Interface review of a minibinder against HrcA

An aspartate lies on a strand of the bacterial heat-inducible transcription repressor HrcA, a negative charge beside a patch of valine, leucine and isoleucine side chains. The starting design, a 92-residue minibinder, lays two helices across this patch and the neighboring loops and helices.

The target sequence is: MAVALSRAELILKLIVEQYLADGLPVSSKLIAENQALAVSSATVRNTMVQLEQRGFIRSPHTSAGRVPTTSGIRLFIDKMLTMQPLSSRWQAEIQRRLVPTLPVSLLCQQAGQLLTNLTGCVAIISPPKASGREVRQIDLVRLASDRLLLVVIDEDGDILHRVIDCAQSIDSATLGKVLCLLNAALANGQWQDGIARLASIVRSESGCSQLLINTVLGQLSLDEFQQHQPLIFGQHQLLLSPEYQNSTALQQVSQLLEQPAGLINLLQQVTTDDHPKLILGKESGFVELAPVSLISQRYQTQPHRFIALLGPRRMNYAKLVPLVEACAHRLNLNLNRQNLSP

The starting binder sequence is: SNEELAEALVRFFKVVKRFIQKEEAKLGGELSPEEADQDRRLWLRRLLQPFIEEGALTEDDVDELIDVTIESPNEDLAEDVRAAMVRIAERN

Co-folded model of the target and the binder:
């Protein structure tokens, strides 16, 4: 049974819901026409004066109506928001795209792409950290005379690949020797230990073998293997939103997404349990986020990992929160499956 | 060369197919046949996507290799993949 709302809270709820739907200032007359409310227009006006005095709504400069403030939207979120069930279409897409047996890196990519495609929001995912990998197989495949494909398959089934541009053609004997050395050094045991062994081995090599092994070491030391990096999907979606047509707002958000370390730290700090967090941009401490809102949920506790949406302040929280929850659940289910290995 | 690519694909498909079989066994049939088939195809396409991006294989080549890999018994996989690569080389 939901907590009963006071008259003032119900009127605020209706004001926020109308504003989120159309973006226009809300009149007392429009609210009084709501059949479920059953109060006079005069009672609505008096209540709206009280809400304004308490800082939950305000009068915009150009209109007689009212718009909710950040505090008003926060109160709505905390006490009044009723989640919508996922549509059957969205449930089907989640089940089809987010298969829990996929390697988690691929599942994160699928989740991020699905979220931005379904919502038009920016999706942000903190993938599981790659440290502690054990290599099952590493290969170099000739694509062209000056190009090799580095492929790494780990014990968890994750597949990583990079194109290597070679200044000189590598003969088959050298390629075979390098492959033997790579697998001898990296097979069995921890990733970091294998890199250390390979670095030792390369010191006794010379010529093309040494150069190729050093190039591979450089690739294996990059972000994908050594540091978790956030995955960000749908940055172009910001250009399509009317709320982002202001060039100052778009510039600020775009700059933040290009160097997102502060945003990621914020999301990690606020997303501390298995419940979704709704963060209004003005609450974030980042002036750049003032025009946006974030929905974030943890999908892994150790290490701490999250999945989030970034969208306009008027995004449909009731519809989007269950979507973020469903995606977080699919990621969590995948991680629990991997931990069941003997 | 096509021979080098074929041998790399044989190595990769053996590893990926064995891993998929192991993970499916852990689930004990929790995936429907349709979900399991989708999972296998996603794994194999992920492996082969870089070869499409670099122009070494076409989309049709990849579809053939995936079908061969899924349908071949483990003991025949190397021969069936090699045969598919010969057919692919002859088309190009």
């Amino acid at each position: 049974m939901a907590v009963a709302l006071s008259r003032a809270e119900l009127i605020l709820k209706l004001i926020v819901e109308q504003y989120l739907a159309d973006g226009l200032p809300v009149s007392s007359k429009l609210i009084a026409e709501n059949q479920a409310l059953a109060v006079s227009s005069a009672t609505v006006r008096n209540t709206m004066v009280q809400l304004e005095q308490r800082g939950f709504i305000r009068s915009p400069h150009t209109s007689a109506g009212r718009v909710p403030t950040t505090s008003g939207i926060r109160l709505f979120i905390d006490k009044m928001l009723t989640m919508q069930p996922l549509s059957s279409r969205w449930q089907a897409e989640i089940q089809r795209r987010l298969v829990p047996t996929l390697p988690v890196s691929l599942l994160c990519q699928q989740a991020g792409q699905l979220l931005t495609n379904l919502t038009g929001c920016v999706a942000i995912i903190s993938p599981p950290k790659a440290s502690g990998r054990e290599v099952r197989q590493i290969d170099l495949v000739r694509l062209a005379s000056d190009r090799l494909l580095l492929v790494v398959i780990d014990e968890d089934g994750d597949i990583l690949h990079r194109v290597i541009d070679c200044a000189q053609s590598i003969d088959s004997a050298t390629l075979g020797k390098v492959l033997c050395l790579l697998n001898a050094a990296l097979a069995n045991g921890q990733w970091q230990d294998g890199i250390a062994r390979l670095a030792s081995i390369v010191r006794s090599e010379s010529g093309c073998s040494q150069l190729l092994i050093n190039t591979v070491l450089g690739q294996l030391s990059l972000d994908e293997f050594q540091q978790h990096q956030p995955l960000i999907f749908g940055q172009h979606q910001l250009l399509l939103s009317p709320e982002y047509q202001n060039s100052t707002a778009l510039q600020q958000v775009s700059q933040l997404l290009e160097q997102p370390a502060g945003l990621i730290n914020l999301l990690q700090q606020v997303t501390t349990d298995d419940h979704p967090k709704l963060i209004l941009g003005k609450e974030s401490g980042f002036v750049e986020l003032a025009p946006v809102s974030l929905i974030s949920q943890r999908y892994q506790t150790q290490p701490h990992r999250f999945i989030a949406l970034l969208g306009p302040r008027r995004m449909n929280y009731a519809k989007l929160v269950p979507l973020v929850e469903a995606c977080a659940h699919r990621l969590n289910l995948n991680l629990n499956r991997q931990n069941l290995s003997p | 060369s096509n021979e080098e690519l074929a041998e790399a694909l044989v190595r990769f498909f053996k590893v990926v197919k064995r891993f998929i079989q192991k993970e499916e066994a852990k689930l004990g049939g929790e995936l429907s046949p349709e979900e399991a088939d989708q999972d296998r195809r996603l794994w194999l396409r992920r492996l082969l996507q870089p070869f499409i991006e670099e122009g070494a294989l076409t989309e049709d080549d990849v579809d053939e290799l995936i079908d061969v890999t899924i349908e071949s018994p483990n003991e025949d996989l190397a021969e069936d993949v090699r045969a598919a690569m010969v057919r692919i080389a002859e088309r190009n």

Every structure and verdict here comes from computation, and none rests on a measured affinity. Each variant is made from the running best, initially the starting design, and compared with it. All mutations are in the binder.

R11Q replaces an arginine on the first helix that forms a salt bridge with that aspartate, HrcA D139. The mutation appears strongly detrimental to predicted binding. The variant cannot be placed reliably on the target, so its contacts are unknown. Glutamine can hydrogen bond but carries no charge, which makes the loss of the ion pair a likely cause.

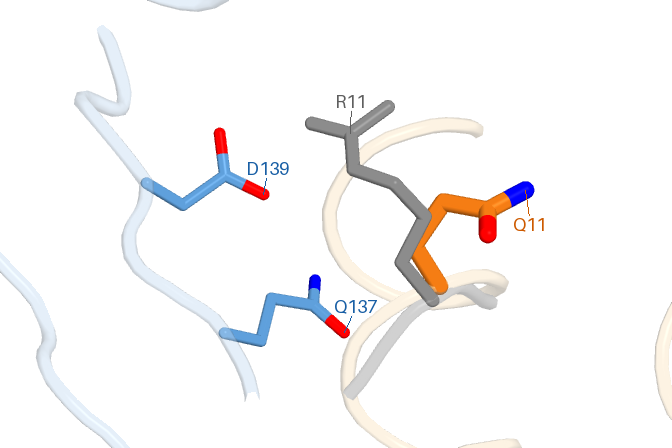
R11Q is laid onto the earlier design's pose near HrcA Q137 and D139, with the old side chain gray, the new one orange and target residues blue. In every panel, a dashed line is a polar contact in that particular model; the discussion ignores those that don't recur across predictions.

E4F puts an aromatic ring in place of a first-helix glutamate that pairs with HrcA R142 and hydrogen bonds to HrcA S172. The computed call is far worse. No dependable binding geometry emerges, plausibly because phenylalanine can make neither of those polar interactions.

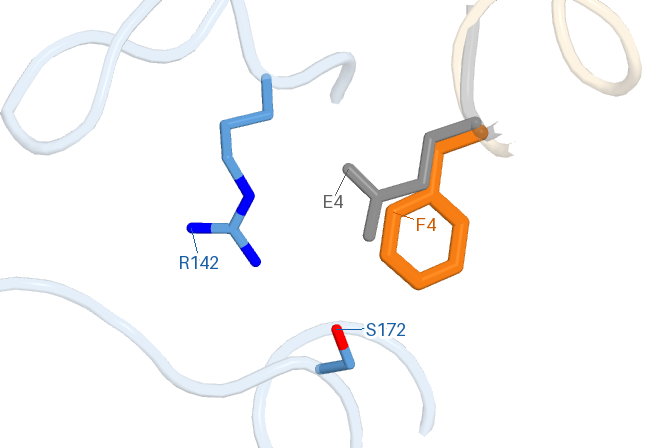
E4F is overlaid on the earlier pose beside HrcA R142 and S172.

L31F enlarges a loop leucine that only grazes HrcA T101. Swapping it in is predicted to leave a much weaker binder, and the arrangement of the complex becomes uncertain. So slight an original contact does not explain so large a loss.

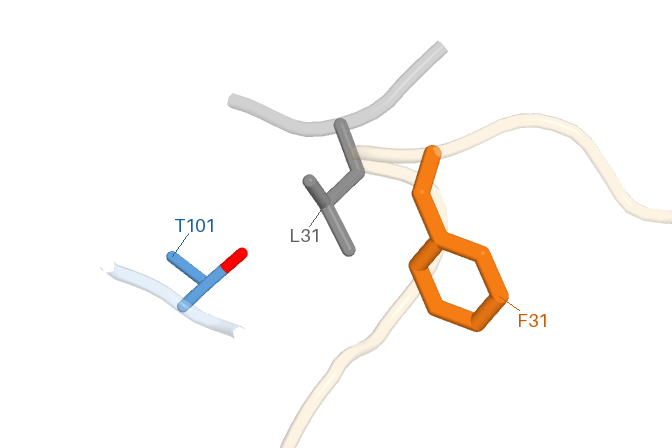
L31F is shown with HrcA T101.

K26Q/F51M changes both helices. The lysine rests against HrcA S341, and the phenylalanine covers the target's V141 and L149. The predicted interface is likely far worse than that of the running best, and it yields no trustworthy contacts. Trading a rigid ring for flexible methionine may loosen the hydrophobic packing, though this variant cannot separate the two mutations.

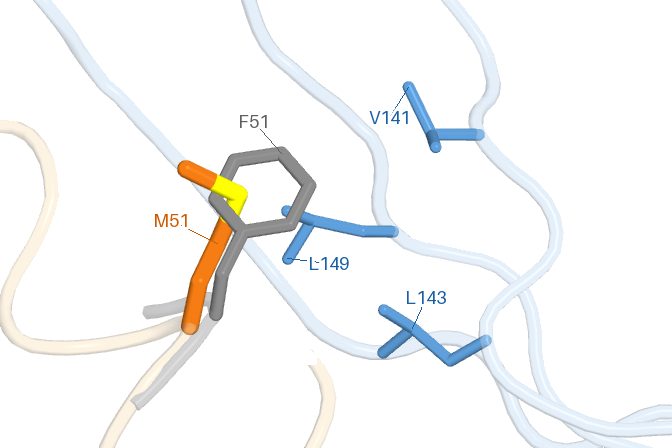
F51M is overlaid on the earlier pose with HrcA V141, L143 and L149.

F12Y adds a hydroxyl to a first-helix ring that sits among HrcA Q137, D139, V141, V151 and I153. When you put it into the binder, expected affinity falls. The model settles on no convincing placement. One possibility is that the ring, already closely surrounded, has no room for an extra group at its tip.

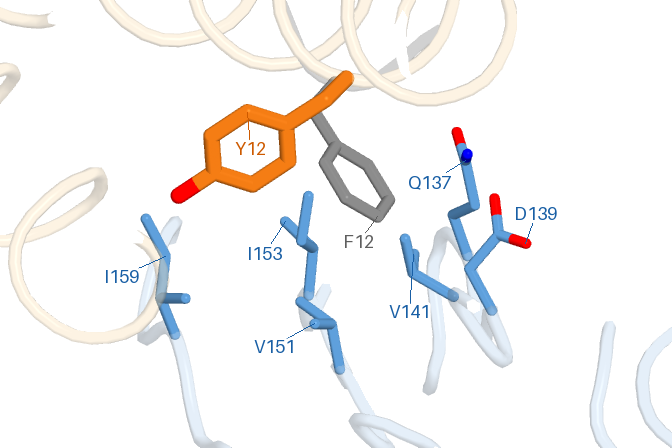
F12Y is overlaid on the earlier pose among HrcA Q137, D139, V141, V151, I153 and I159.

E4Q/F19M neutralizes the glutamate facing HrcA R142 and S172, and replaces a ring that lies against the target's loop at D156 and G157. The pair appears severely detrimental to modelled binding, with no reliable complex to inspect. Both variants at binder position 4 remove its negative charge, which suggests that the salt bridge matters, but F19M may share the blame here.

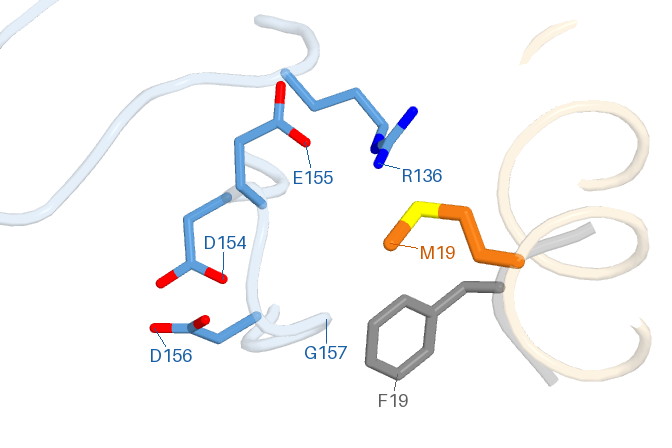
F19M is overlaid on the earlier pose near HrcA R136 and the loop from D154 to G157.

E23R reverses the charge of a first-helix residue that has no consistent contact with the target. The predicted call is better, and this variant becomes the running best. The arginine leans on HrcA T101 and hydrogen bonds to the target backbone at T101 and L102. Its reach and its several hydrogen bond donors probably suit a loop with available carbonyls. That gain seems to outweigh two lost contacts, binder V15 with HrcA R136 and binder R46 with HrcA I159.

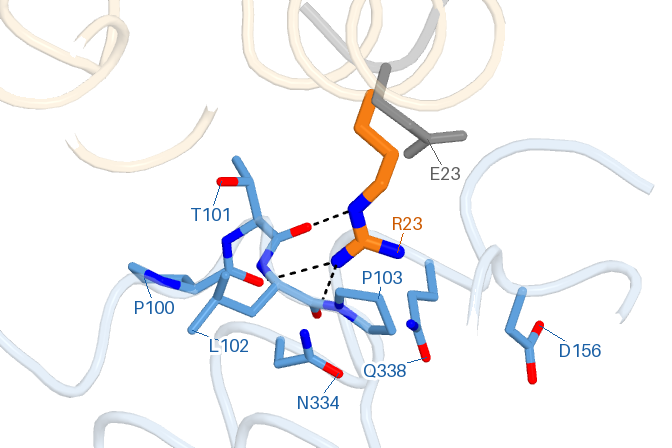
E23R is shown with HrcA P100 to P103, D156, N334 and Q338.

R11Y/F19W exchanges the arginine paired with HrcA D139 for tyrosine and enlarges the ring that now touches the target's E155, D156 and G157. Swapping in the pair is expected to weaken binding greatly, and the bound geometry is left unresolved. As with R11Q, the positive charge facing the aspartate is gone. That could be enough, so the result says little about tryptophan alone.

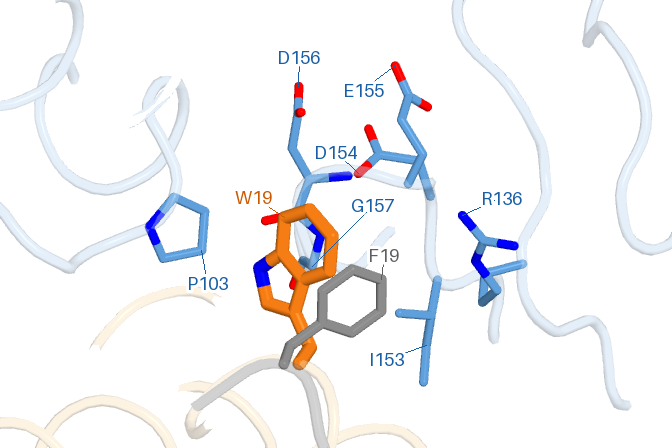
F19W is overlaid on the earlier pose with HrcA P103, R136 and I153 to G157.

L27A shortens a first-helix leucine that lies against HrcA T101 and R337. The computed interface is likely on a par with that of the running best, and the mutation is not kept. Alanine makes no lasting target contact, and binder L31 also loses its packing against HrcA T101. These contacts apparently contribute little.

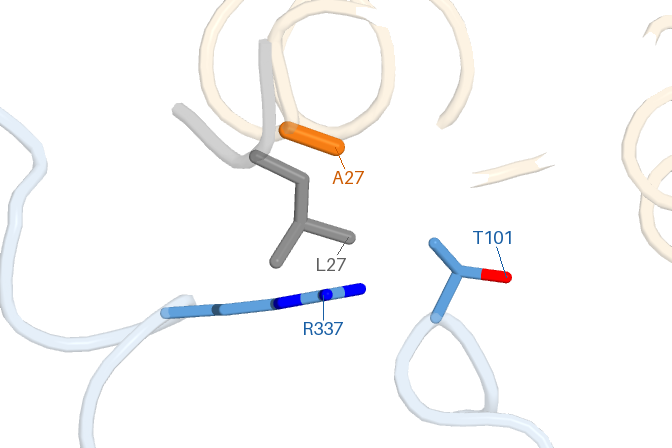
L27A is shown with HrcA T101 and R337.

D39E/E54Q alters two acids on the second helix. The aspartate touches and hydrogen bonds to HrcA T101, while the glutamate lies along the target's L143 and V163 and pairs with its R147. With both mutations in the binder, predicted affinity holds about level, and the running best is unchanged. Binder E39 keeps the hydrogen bond and reaches HrcA V99, while binder Q54 keeps its packing but loses the salt bridge. Binder F12 also picks up HrcA Q137. This salt bridge looks dispensable, unless the small gains mask its loss.

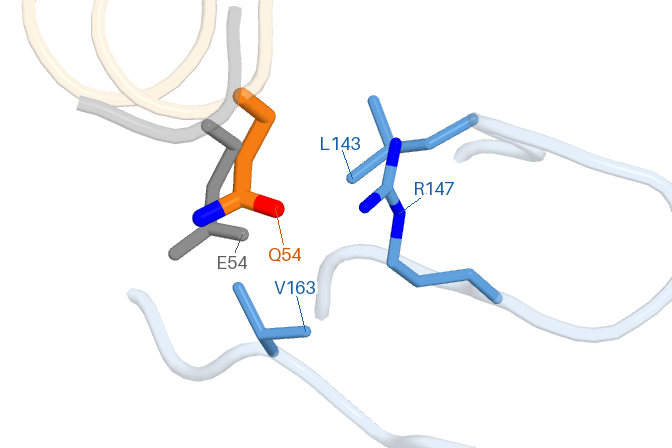
E54Q is shown with HrcA L143, R147 and V163.

V15Q puts a longer, polar side chain where a first-helix valine meets HrcA I153. It appears detrimental to computed binding. The glutamine only brushes the target's Q137 and I153, and binder F19 loses touch with HrcA E155. The amide probably fits poorly in a spot where a compact nonpolar group can sit against isoleucine.

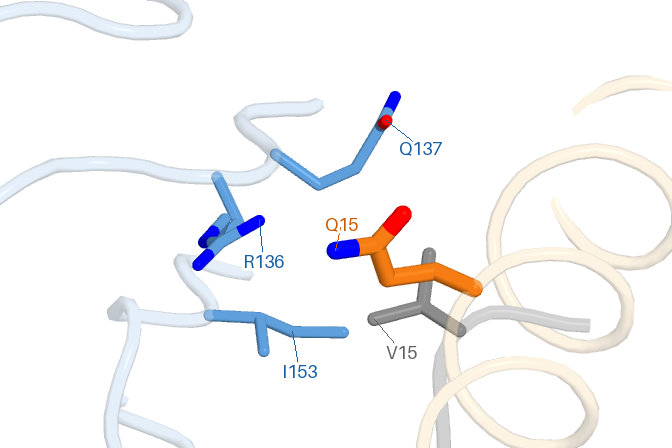
V15Q is shown with HrcA R136, Q137 and I153.

F12Q/R46H replaces the ring now lying on HrcA D139, V141 and V151, along with a second-helix arginine that touches HrcA L106. Swapping in both is predicted to give a stronger binder, and the pair is carried forward. Binder Q12 hydrogen bonds to the target's D139 while packing against its V151 and I153. Binder H46 keeps the contact with HrcA L106, adds packing on HrcA I159 and hydrogen bonds to that residue's backbone. The binder backbone at positions 46 and 47 also bonds to HrcA H161, and binder Q38 to the backbone of HrcA R96. Flexible glutamine may offer the aspartate a polar partner in a way that rigid tyrosine cannot, and compact histidine may sit closer to the strand. Neither mutation is tested alone, so the credit stays with the pair.

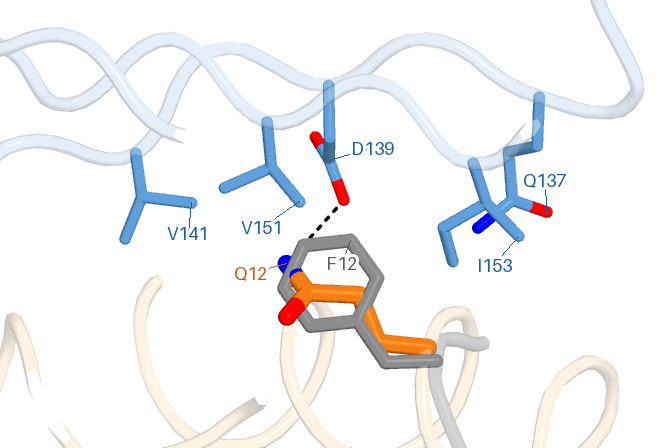
F12Q is shown with HrcA Q137, D139, V141, V151 and I153.

D39G removes the second-helix side chain that touches and hydrogen bonds to HrcA T101. The modelled interface is likely better than that of the running best, so this variant takes its place. Glycine only skims HrcA V99, T101 and L102, but other contacts form: binder L31 meets HrcA P100, binder L42 meets HrcA R97, and binder E35 makes a salt bridge with HrcA R330. The bond from the binder's H46 backbone to HrcA H161 is lost. Glycine usually costs a helix some stability, yet here it may let the target loop settle closer, which neither aspartate nor glutamate would leave room for.

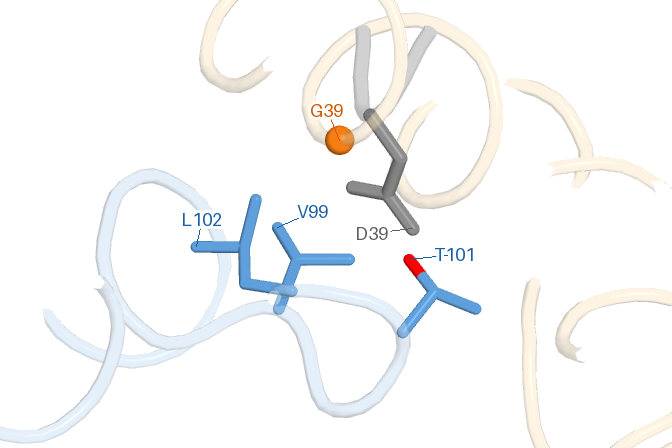
D39G is shown with HrcA V99, T101 and L102.

V15A/K26T shortens both the valine against HrcA I153 and the lysine against HrcA S341. When you put these into the binder, expected affinity stays about the same, and neither is retained. The alanine makes only glancing contact with HrcA Q137 and I153, and the threonine rests on HrcA R337. Binder F19 gains a contact with HrcA I153 as binder Q12 loses one, and binder R23 trades its bonds to the target backbone at L102 and D156 for one at P100. Taken with V15Q, this suggests that position 15 tolerates shrinking more readily than a longer polar side chain.

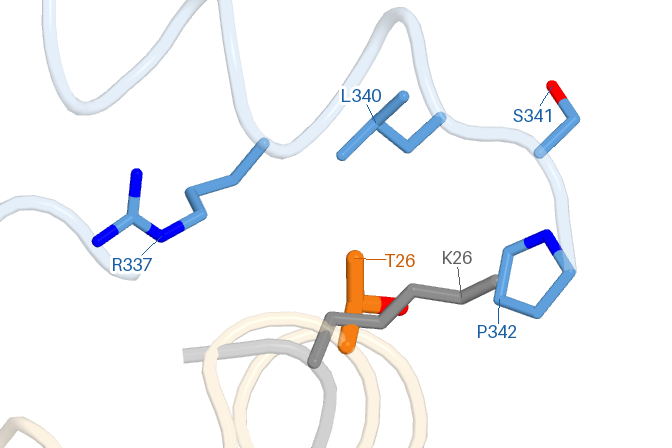
K26T is shown with HrcA R337, L340, S341 and P342.

K26I puts a branched hydrophobic residue in place of the same lysine on HrcA S341. The computed call is no real difference, and the running best stands. Isoleucine settles against HrcA R337, and binder Q12, F19 and R23 change partners just as in the previous variant. Those shifts therefore do not require V15A, and a charge at position 26 seems unnecessary in this design.

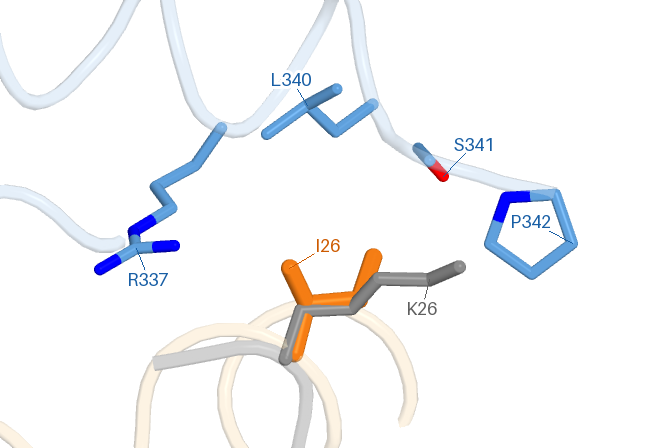
K26I is shown with HrcA R337, L340, S341 and P342.

R11K/L27K introduces two lysines. The original arginine pairs with HrcA D139 and bonds through its own backbone to HrcA Q137, while the leucine now touches the target's P100, T101, L333 and R337. Swapping in the pair is predicted to leave a roughly equal binder, and it is not adopted. Binder K11 preserves the salt bridge, supporting the inference that positive charge is what this position needs. Binder K27 touches HrcA T101 and R337 and bonds to the backbone of HrcA N334, a gain perhaps offset by sitting near that arginine's like charge. Elsewhere, binder K26 reaches HrcA L340 and binder Q38 loses its bond to the HrcA R96 backbone.

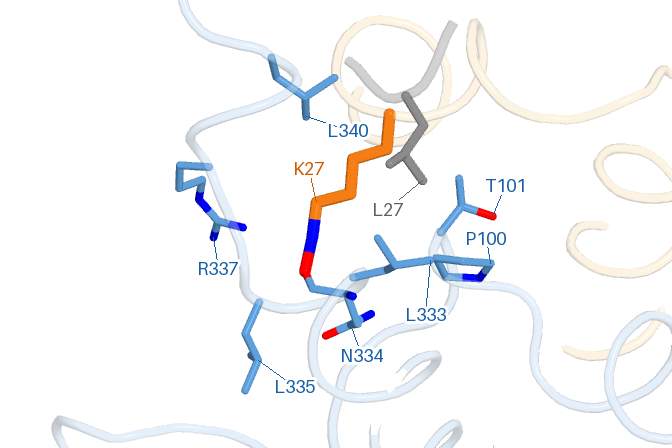
L27K is shown with HrcA P100, T101, L333, N334, L335, R337 and L340.

The best design overall carries F12Q/E23R/D39G/R46H. It ranks far above the start in the predictions, and its interface is modelled with confidence.

Its sequence is: SNEELAEALVRQFKVVKRFIQKREAKLGGELSPEEADQGRRLWLRHLLQPFIEEGALTEDDVDELIDVTIESPNEDLAEDVRAAMVRIAERN

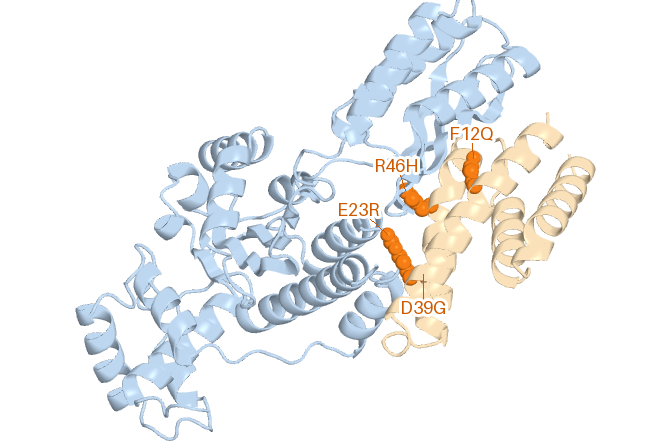
The final complex is shown with HrcA pale blue, the binder pale orange and the side chains that differ from the start as orange spheres.

On the binder's first helix, the predictions favor a positive residue at position 11, either arginine or lysine, facing HrcA D139, and a glutamate at position 4 facing HrcA R142. They also favor arginine at position 23 to donate hydrogen bonds to the target backbone around T101. On the second helix, glycine at position 39 does better than aspartate beside that same loop. Glutamine at 12 and histidine at 46 are favored as a pair, combining packing with hydrogen bonds along the target's strands.

Much of the modelled nonpolar contact comes from binder F19, W43, L47, P50 and F51. Keeping them is the cautious choice, although the two phenylalanines are changed only alongside other mutations and the rest are untested. Position 15 is best kept small and nonpolar, while positions 26, 27 and probably 54 allow some variety. The predictions argue against removing the charge at 4 or 11, and against tyrosine at 12, glutamine at 15 or phenylalanine at 31.